The target is an RNA-binding protein from Flavobacteriales.

Target sequence: MSEKPIKELVDKILRAYGYKDQLDEIELIKQYELAVGNMFVKHTENVYFQNKKLFVKLNSAALKQEMSYAKEALKEKLNSTMGRHIINEIVII

Starting minibinder sequence: SRPSRIFRRNLAAVVRARKDGKISGKEFLSSIARLLEEYREAAGPNPEEAELEKLVSQLRTLAPMQ

All structures and binding outcomes described here are computational predictions, not measurements.

The first variant, L36Q, is predicted to weaken binding greatly. In the parent, the starting design, L36 lies on binder helix 2 and only grazes the target's I6 and V10. With glutamine, the model cannot place the binder reliably. A polar amide may be poorly tolerated beside these hydrophobic residues, or may disturb the binder's core.

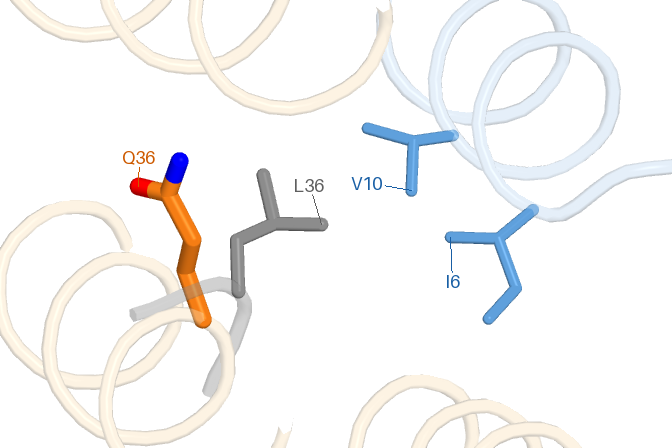
L36Q is overlaid on the parent's pose near target I6 and V10, with the old side chain gray, the new one orange and target residues blue. Here and below, any dashes link polar atoms that lie close in one sampled model; a bond that most other predictions lack is treated as absent in the text.

V56A, on helix 3, comes out ahead in the prediction. Neither valine nor alanine holds a lasting contact with the target. Elsewhere, binder L52 gains a contact with target I6, and binder L62 and Q66 with target Y19, while binder Q58 loses target L23. The smaller side chain may act indirectly, letting the helix settle differently. This variant becomes the parent.

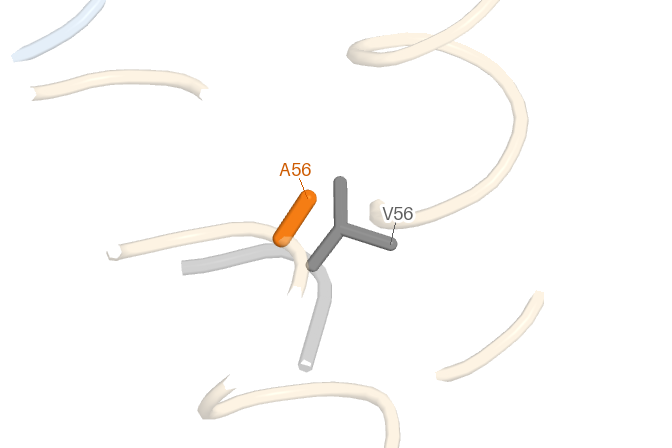
V56A is shown with no target residue near enough to draw.

Combining L29H and E48L puts the design far behind in the prediction. In the parent, L29 on helix 2 rests against target Y19, while E48 on helix 3 contacts target P5 and hydrogen-bonds to the backbone of I6 and K7. The variant has no dependable binding mode. Histidine makes a hydrophobic contact more polar and leucine cannot form those hydrogen bonds, but their effects cannot be separated.

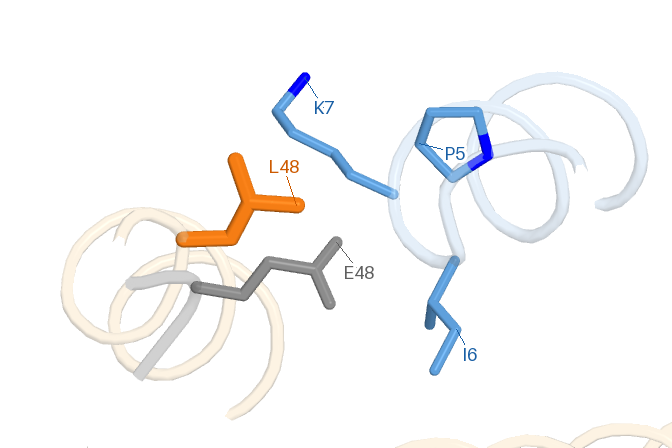
E48L is shown with target P5, I6 and K7.

E48M with L62Y is predicted to weaken binding. M48 gives up the backbone hydrogen bonds and only brushes target K7. On helix 3, Y62 keeps the leucine's contacts with target Y19, Q22, L23 and I26 and adds a hydrogen bond to Q22. However, binder Q66 loses its own bond to Q22, and binder L52 loses target I6. Either substitution could be responsible.

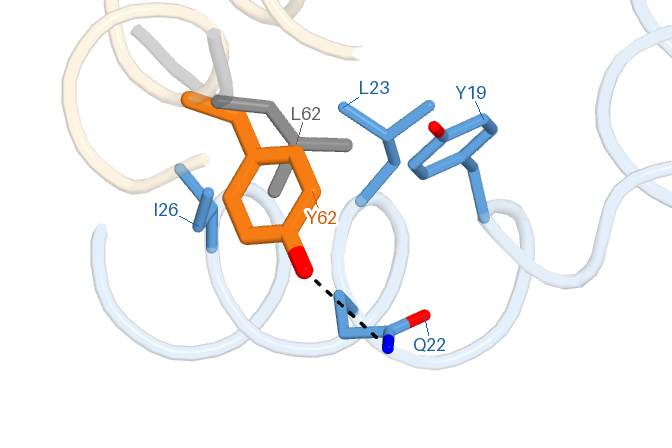
L62Y is shown with target Y19, Q22, L23 and I26.

A large predicted loss of binding follows from L29F. Phenylalanine keeps the contact with target Y19 and also reaches L14, but binder R18 separates from target Y17 and binder Q66 from target Y19. The bulkier ring may gain its extra contact by displacing neighboring parts of the interface.

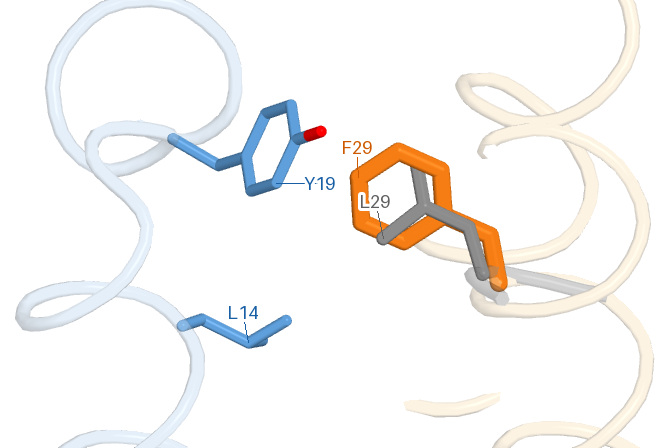
L29F is shown with target L14 and Y19.

L62F comes out behind in the prediction. The ring meets the same target residues as leucine, yet binder T61 loses target I26 and binder Q66 loses its hydrogen bond to target Q22. That bond also disappeared in the tyrosine variant, suggesting that an aromatic ring here crowds the binder's C-terminal end.

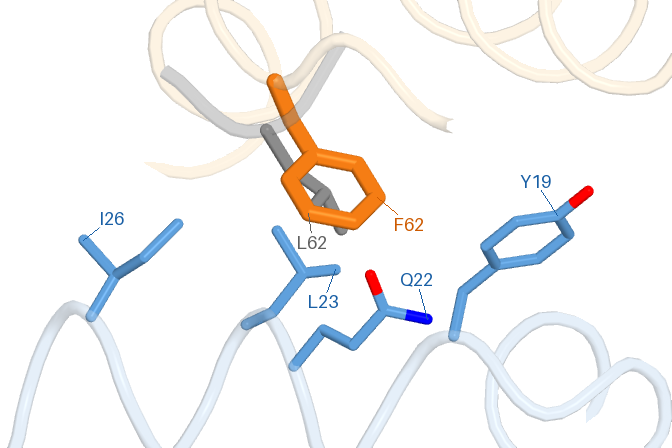
L62F is shown with target Y19, Q22, L23 and I26.

F28D is predicted to weaken binding sharply. F28, on helix 2, lies against target Y17 and Y19, whereas aspartate retains only Y17. The backbone of binder G25 gains a hydrogen bond to target Y19, but binder L62 and Q66 lose that tyrosine, and binder V15 loses target Y17. A short, charged side chain is probably a poor replacement for a ring against this aromatic surface.

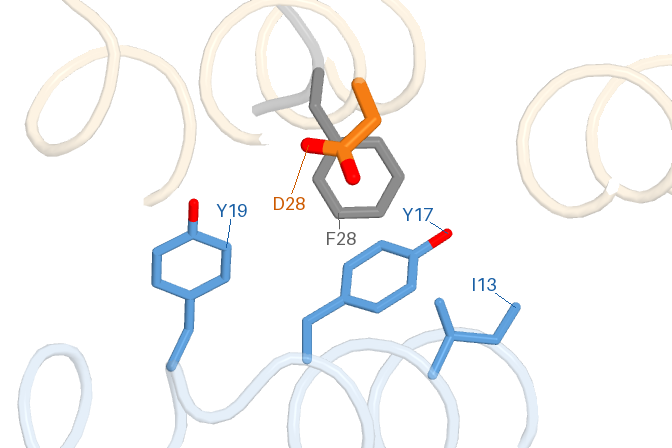
F28D is shown with target I13, Y17 and Y19.

F28Y also falls far behind in the prediction. Tyrosine still meets both target tyrosines, and only the contact of binder V15 with target Y17 is lost. The contacts hardly explain so large an effect, although the added hydroxyl may be difficult to accommodate in a snug, nonpolar site.

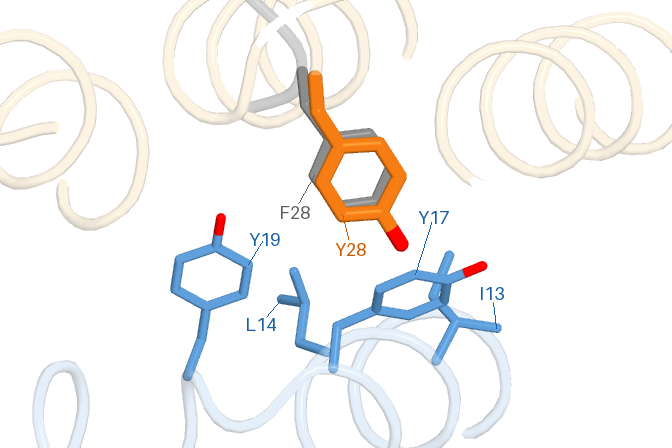
F28Y is shown with target I13, L14, Y17 and Y19.

Together, L55I and Q66H are predicted to weaken binding. On helix 3, L55 contacts target V10, but isoleucine contacts K7 instead. At the binder's terminus, histidine loses both the contact with target Y19 and the hydrogen bond to Q22. Binder L62 also loses target Y19, while binder Q58 regains target L23. Both substituted positions give up their original partners, so neither can be singled out.

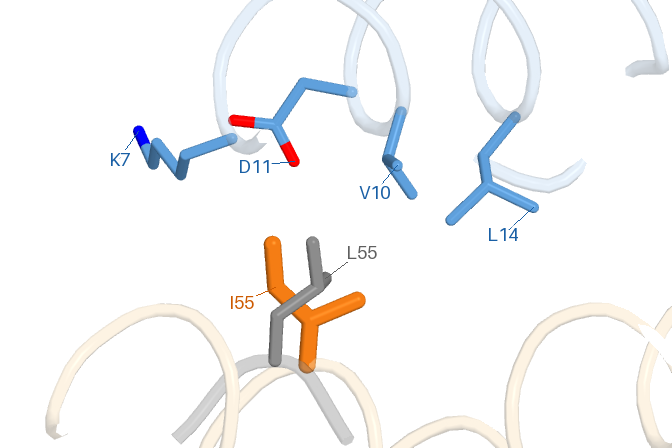
L55I is shown with target K7, V10, D11 and L14.

The variant carrying F28L and L29V comes out behind in the prediction. L28 keeps target Y17 but loses Y19, which V29 still touches. Binder G25 gains a backbone hydrogen bond to target Y19 and binder I32 reaches target V10, but binder V15 again loses target Y17. That loss accompanies every replacement of F28, suggesting that phenylalanine helps organize this patch, though L29V may also contribute here.

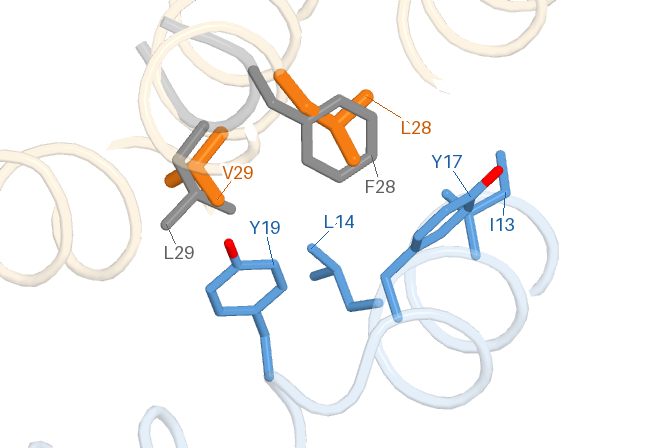
F28L and L29V are shown with target I13, L14, Y17 and Y19.

E48W leaves predicted binding about the same, and the parent is retained. Tryptophan makes no persistent target contact, so the glutamate's contact with target P5 and its backbone hydrogen bonds disappear, as does the contact of binder L52 with target I6. These interactions appear dispensable, which cautions against blaming position 48 for the earlier paired losses.

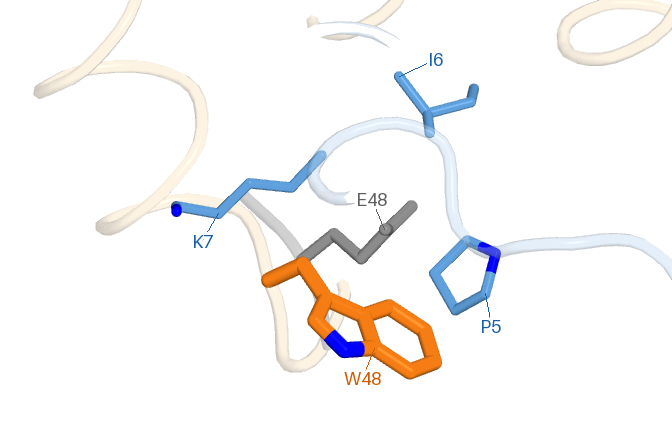
E48W is shown with target P5, I6 and K7.

K19Y makes no appreciable difference to the prediction and is not carried forward. Lysine and tyrosine at this helix 1 position both only skim target Y17. The site is probably too peripheral for an aromatic ring to add useful packing.

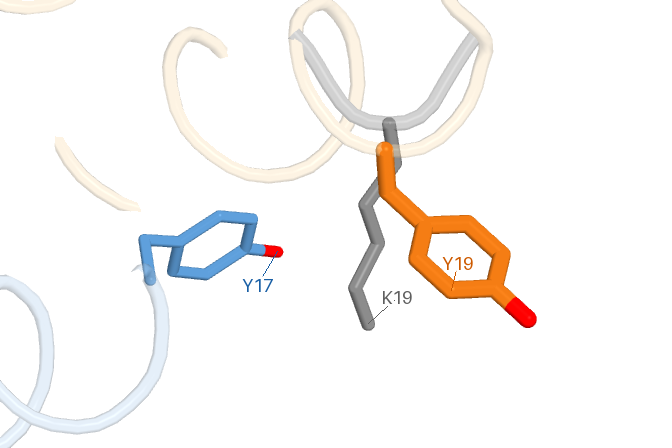
K19Y is shown with target Y17.

With L52M, binding is predicted to weaken. Leucine on helix 3 contacts target I6 and K7, whereas methionine keeps only I6. Binder E48 also loses its backbone hydrogen bonds, but E48W suggests that this costs little. A poorer fit of the flexible, unbranched side chain is the likelier cause.

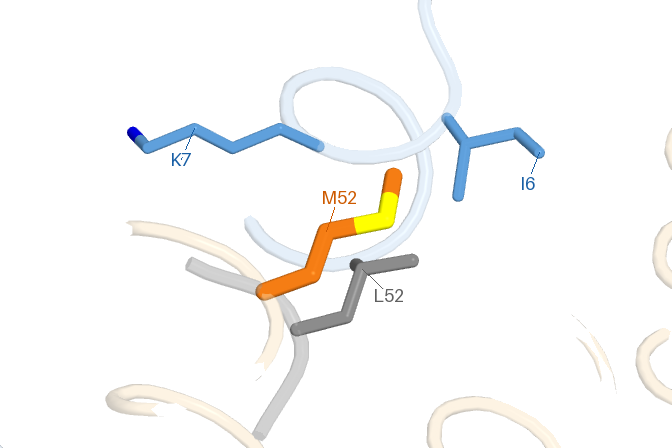
L52M is shown with target I6 and K7.

Pairing G25L with L62H is predicted to weaken binding severely. In the parent, G25 on helix 2 lies at the edge of target Y19, and L62 nestles among target Y19, Q22, L23 and I26. The model finds no reliable arrangement for the variant. Added bulk at 25, a polar ring at 62, or both could disrupt this region.

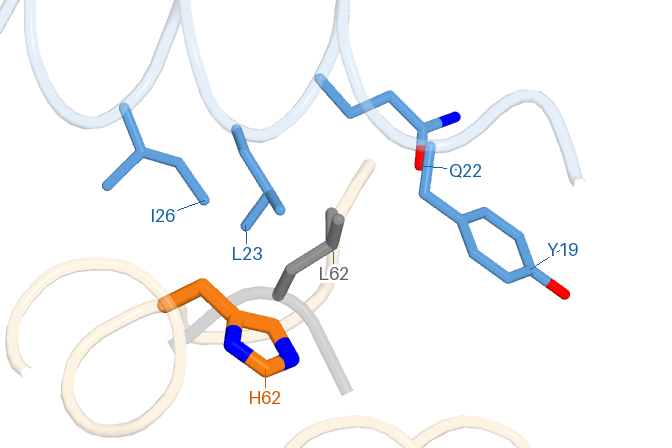
L62H is shown with target Y19, Q22, L23 and I26.

L62V trails the parent in the prediction. Valine keeps target L23 and I26 but loses Y19 and Q22. It is hydrophobic like leucine, but apparently too short to span the site.

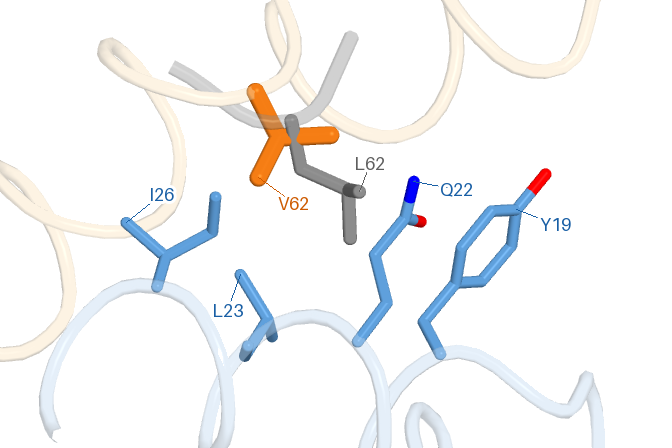
L62V is shown with target Y19, Q22, L23 and I26.

E51K with Q58L, both on helix 3, is predicted to strengthen binding. Position 51 touches target K7 before and after the charge reversal. Q58 hydrogen-bonds to target E27, whereas leucine lies against I26 and E27, plausibly extending the hydrophobic surface beside binder L62. The gain comes despite the loss of binder E48's backbone hydrogen bonds, and cannot be assigned to either substitution alone. This variant becomes the parent.

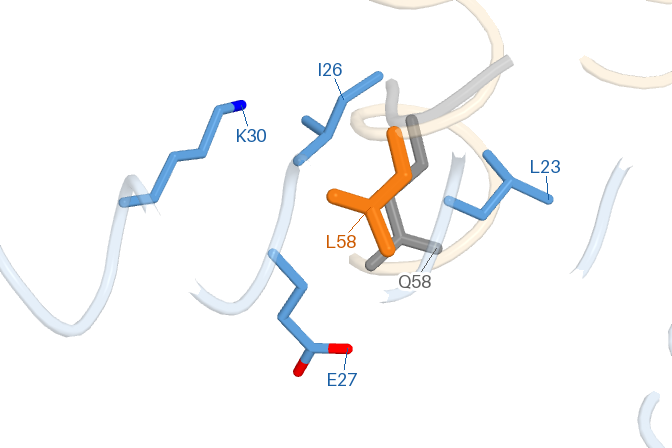
Q58L is shown with target L23, I26, E27 and K30.

G25A comes out level with the new parent in the prediction and is not kept. Alanine, like glycine, makes only glancing contact with target Y19. A methyl group seems to be tolerated here, which does not establish whether leucine would be.

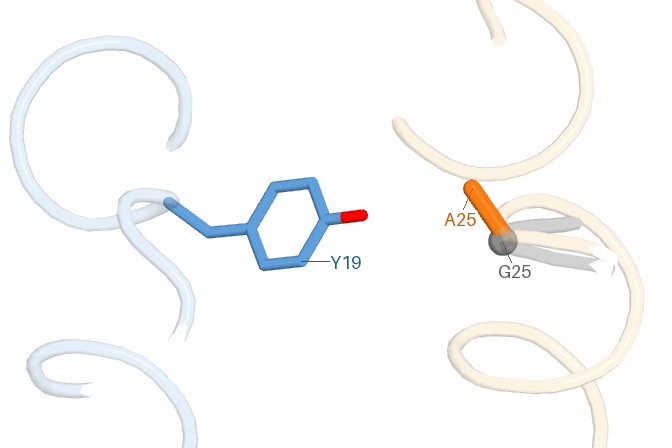
G25A is shown with target Y19.

L62I is predicted to weaken binding. Isoleucine retains the contacts with target Y19, Q22, L23 and I26, so no lost partner explains the result. Since both larger and smaller replacements also fall behind, the site may favor leucine's particular shape.

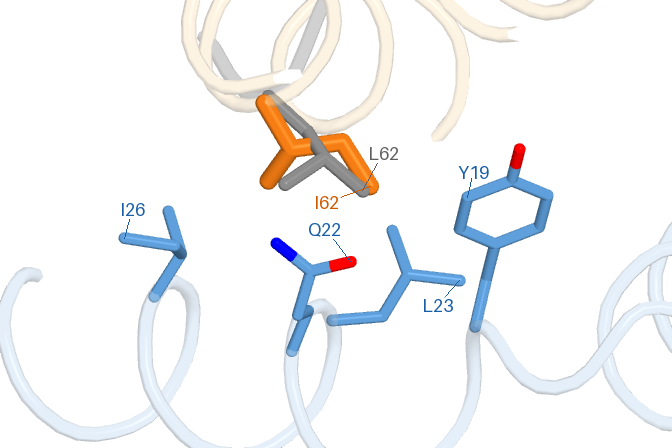
L62I is shown with target Y19, Q22, L23 and I26.

The best design overall carries V56A, E51K and Q58L. It comes out far ahead of the starting design in the prediction, with a confidently modelled interface.

Final sequence: SRPSRIFRRNLAAVVRARKDGKISGKEFLSSIARLLEEYREAAGPNPEEAKLEKLASLLRTLAPMQ

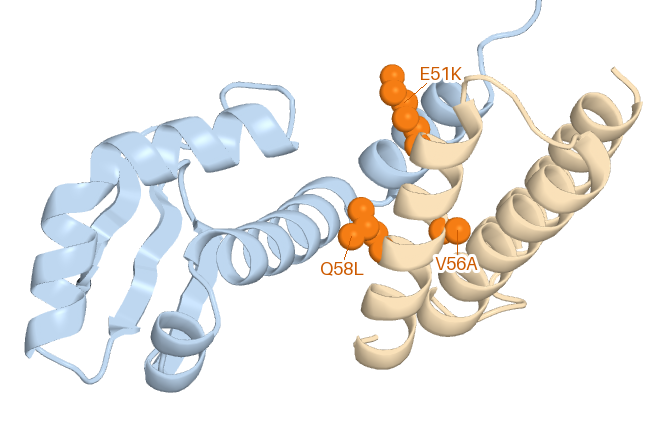
The final complex shows the target in pale blue, the binder in pale orange and the side chains that differ from the start as orange spheres.

For this target, the predictions favor a closely fitted hydrophobic surface with polar contacts at its margins. On binder helix 2, they favor phenylalanine at 28 against target Y17 and Y19, leucine at 29 against Y19, and a retained leucine at 36. On helix 3, they favor leucine at 52 against target I6 and K7, leucine at 62 among Y19, Q22, L23 and I26, and alanine over valine at 56. Leucines at 55 and 58 and lysine at 51 have support only from paired substitutions.

Other contacts are present in the final model but untested. Binder F7, L11, V15, R18, Y39, L59 and T61 cover much of the target's nonpolar face, while binder R8 and K54 form salt bridges with target E3 and E27. Binder positions 19 and 48 tolerate the single substitutions tried, and 25 accepts alanine.

The predictions disfavor aspartate or tyrosine at binder position 28, phenylalanine at 29, glutamine at 36, methionine at 52, and aromatic or beta-branched residues at 62. An added contact or hydrogen bond does not ensure better predicted binding, especially when neighboring contacts are lost.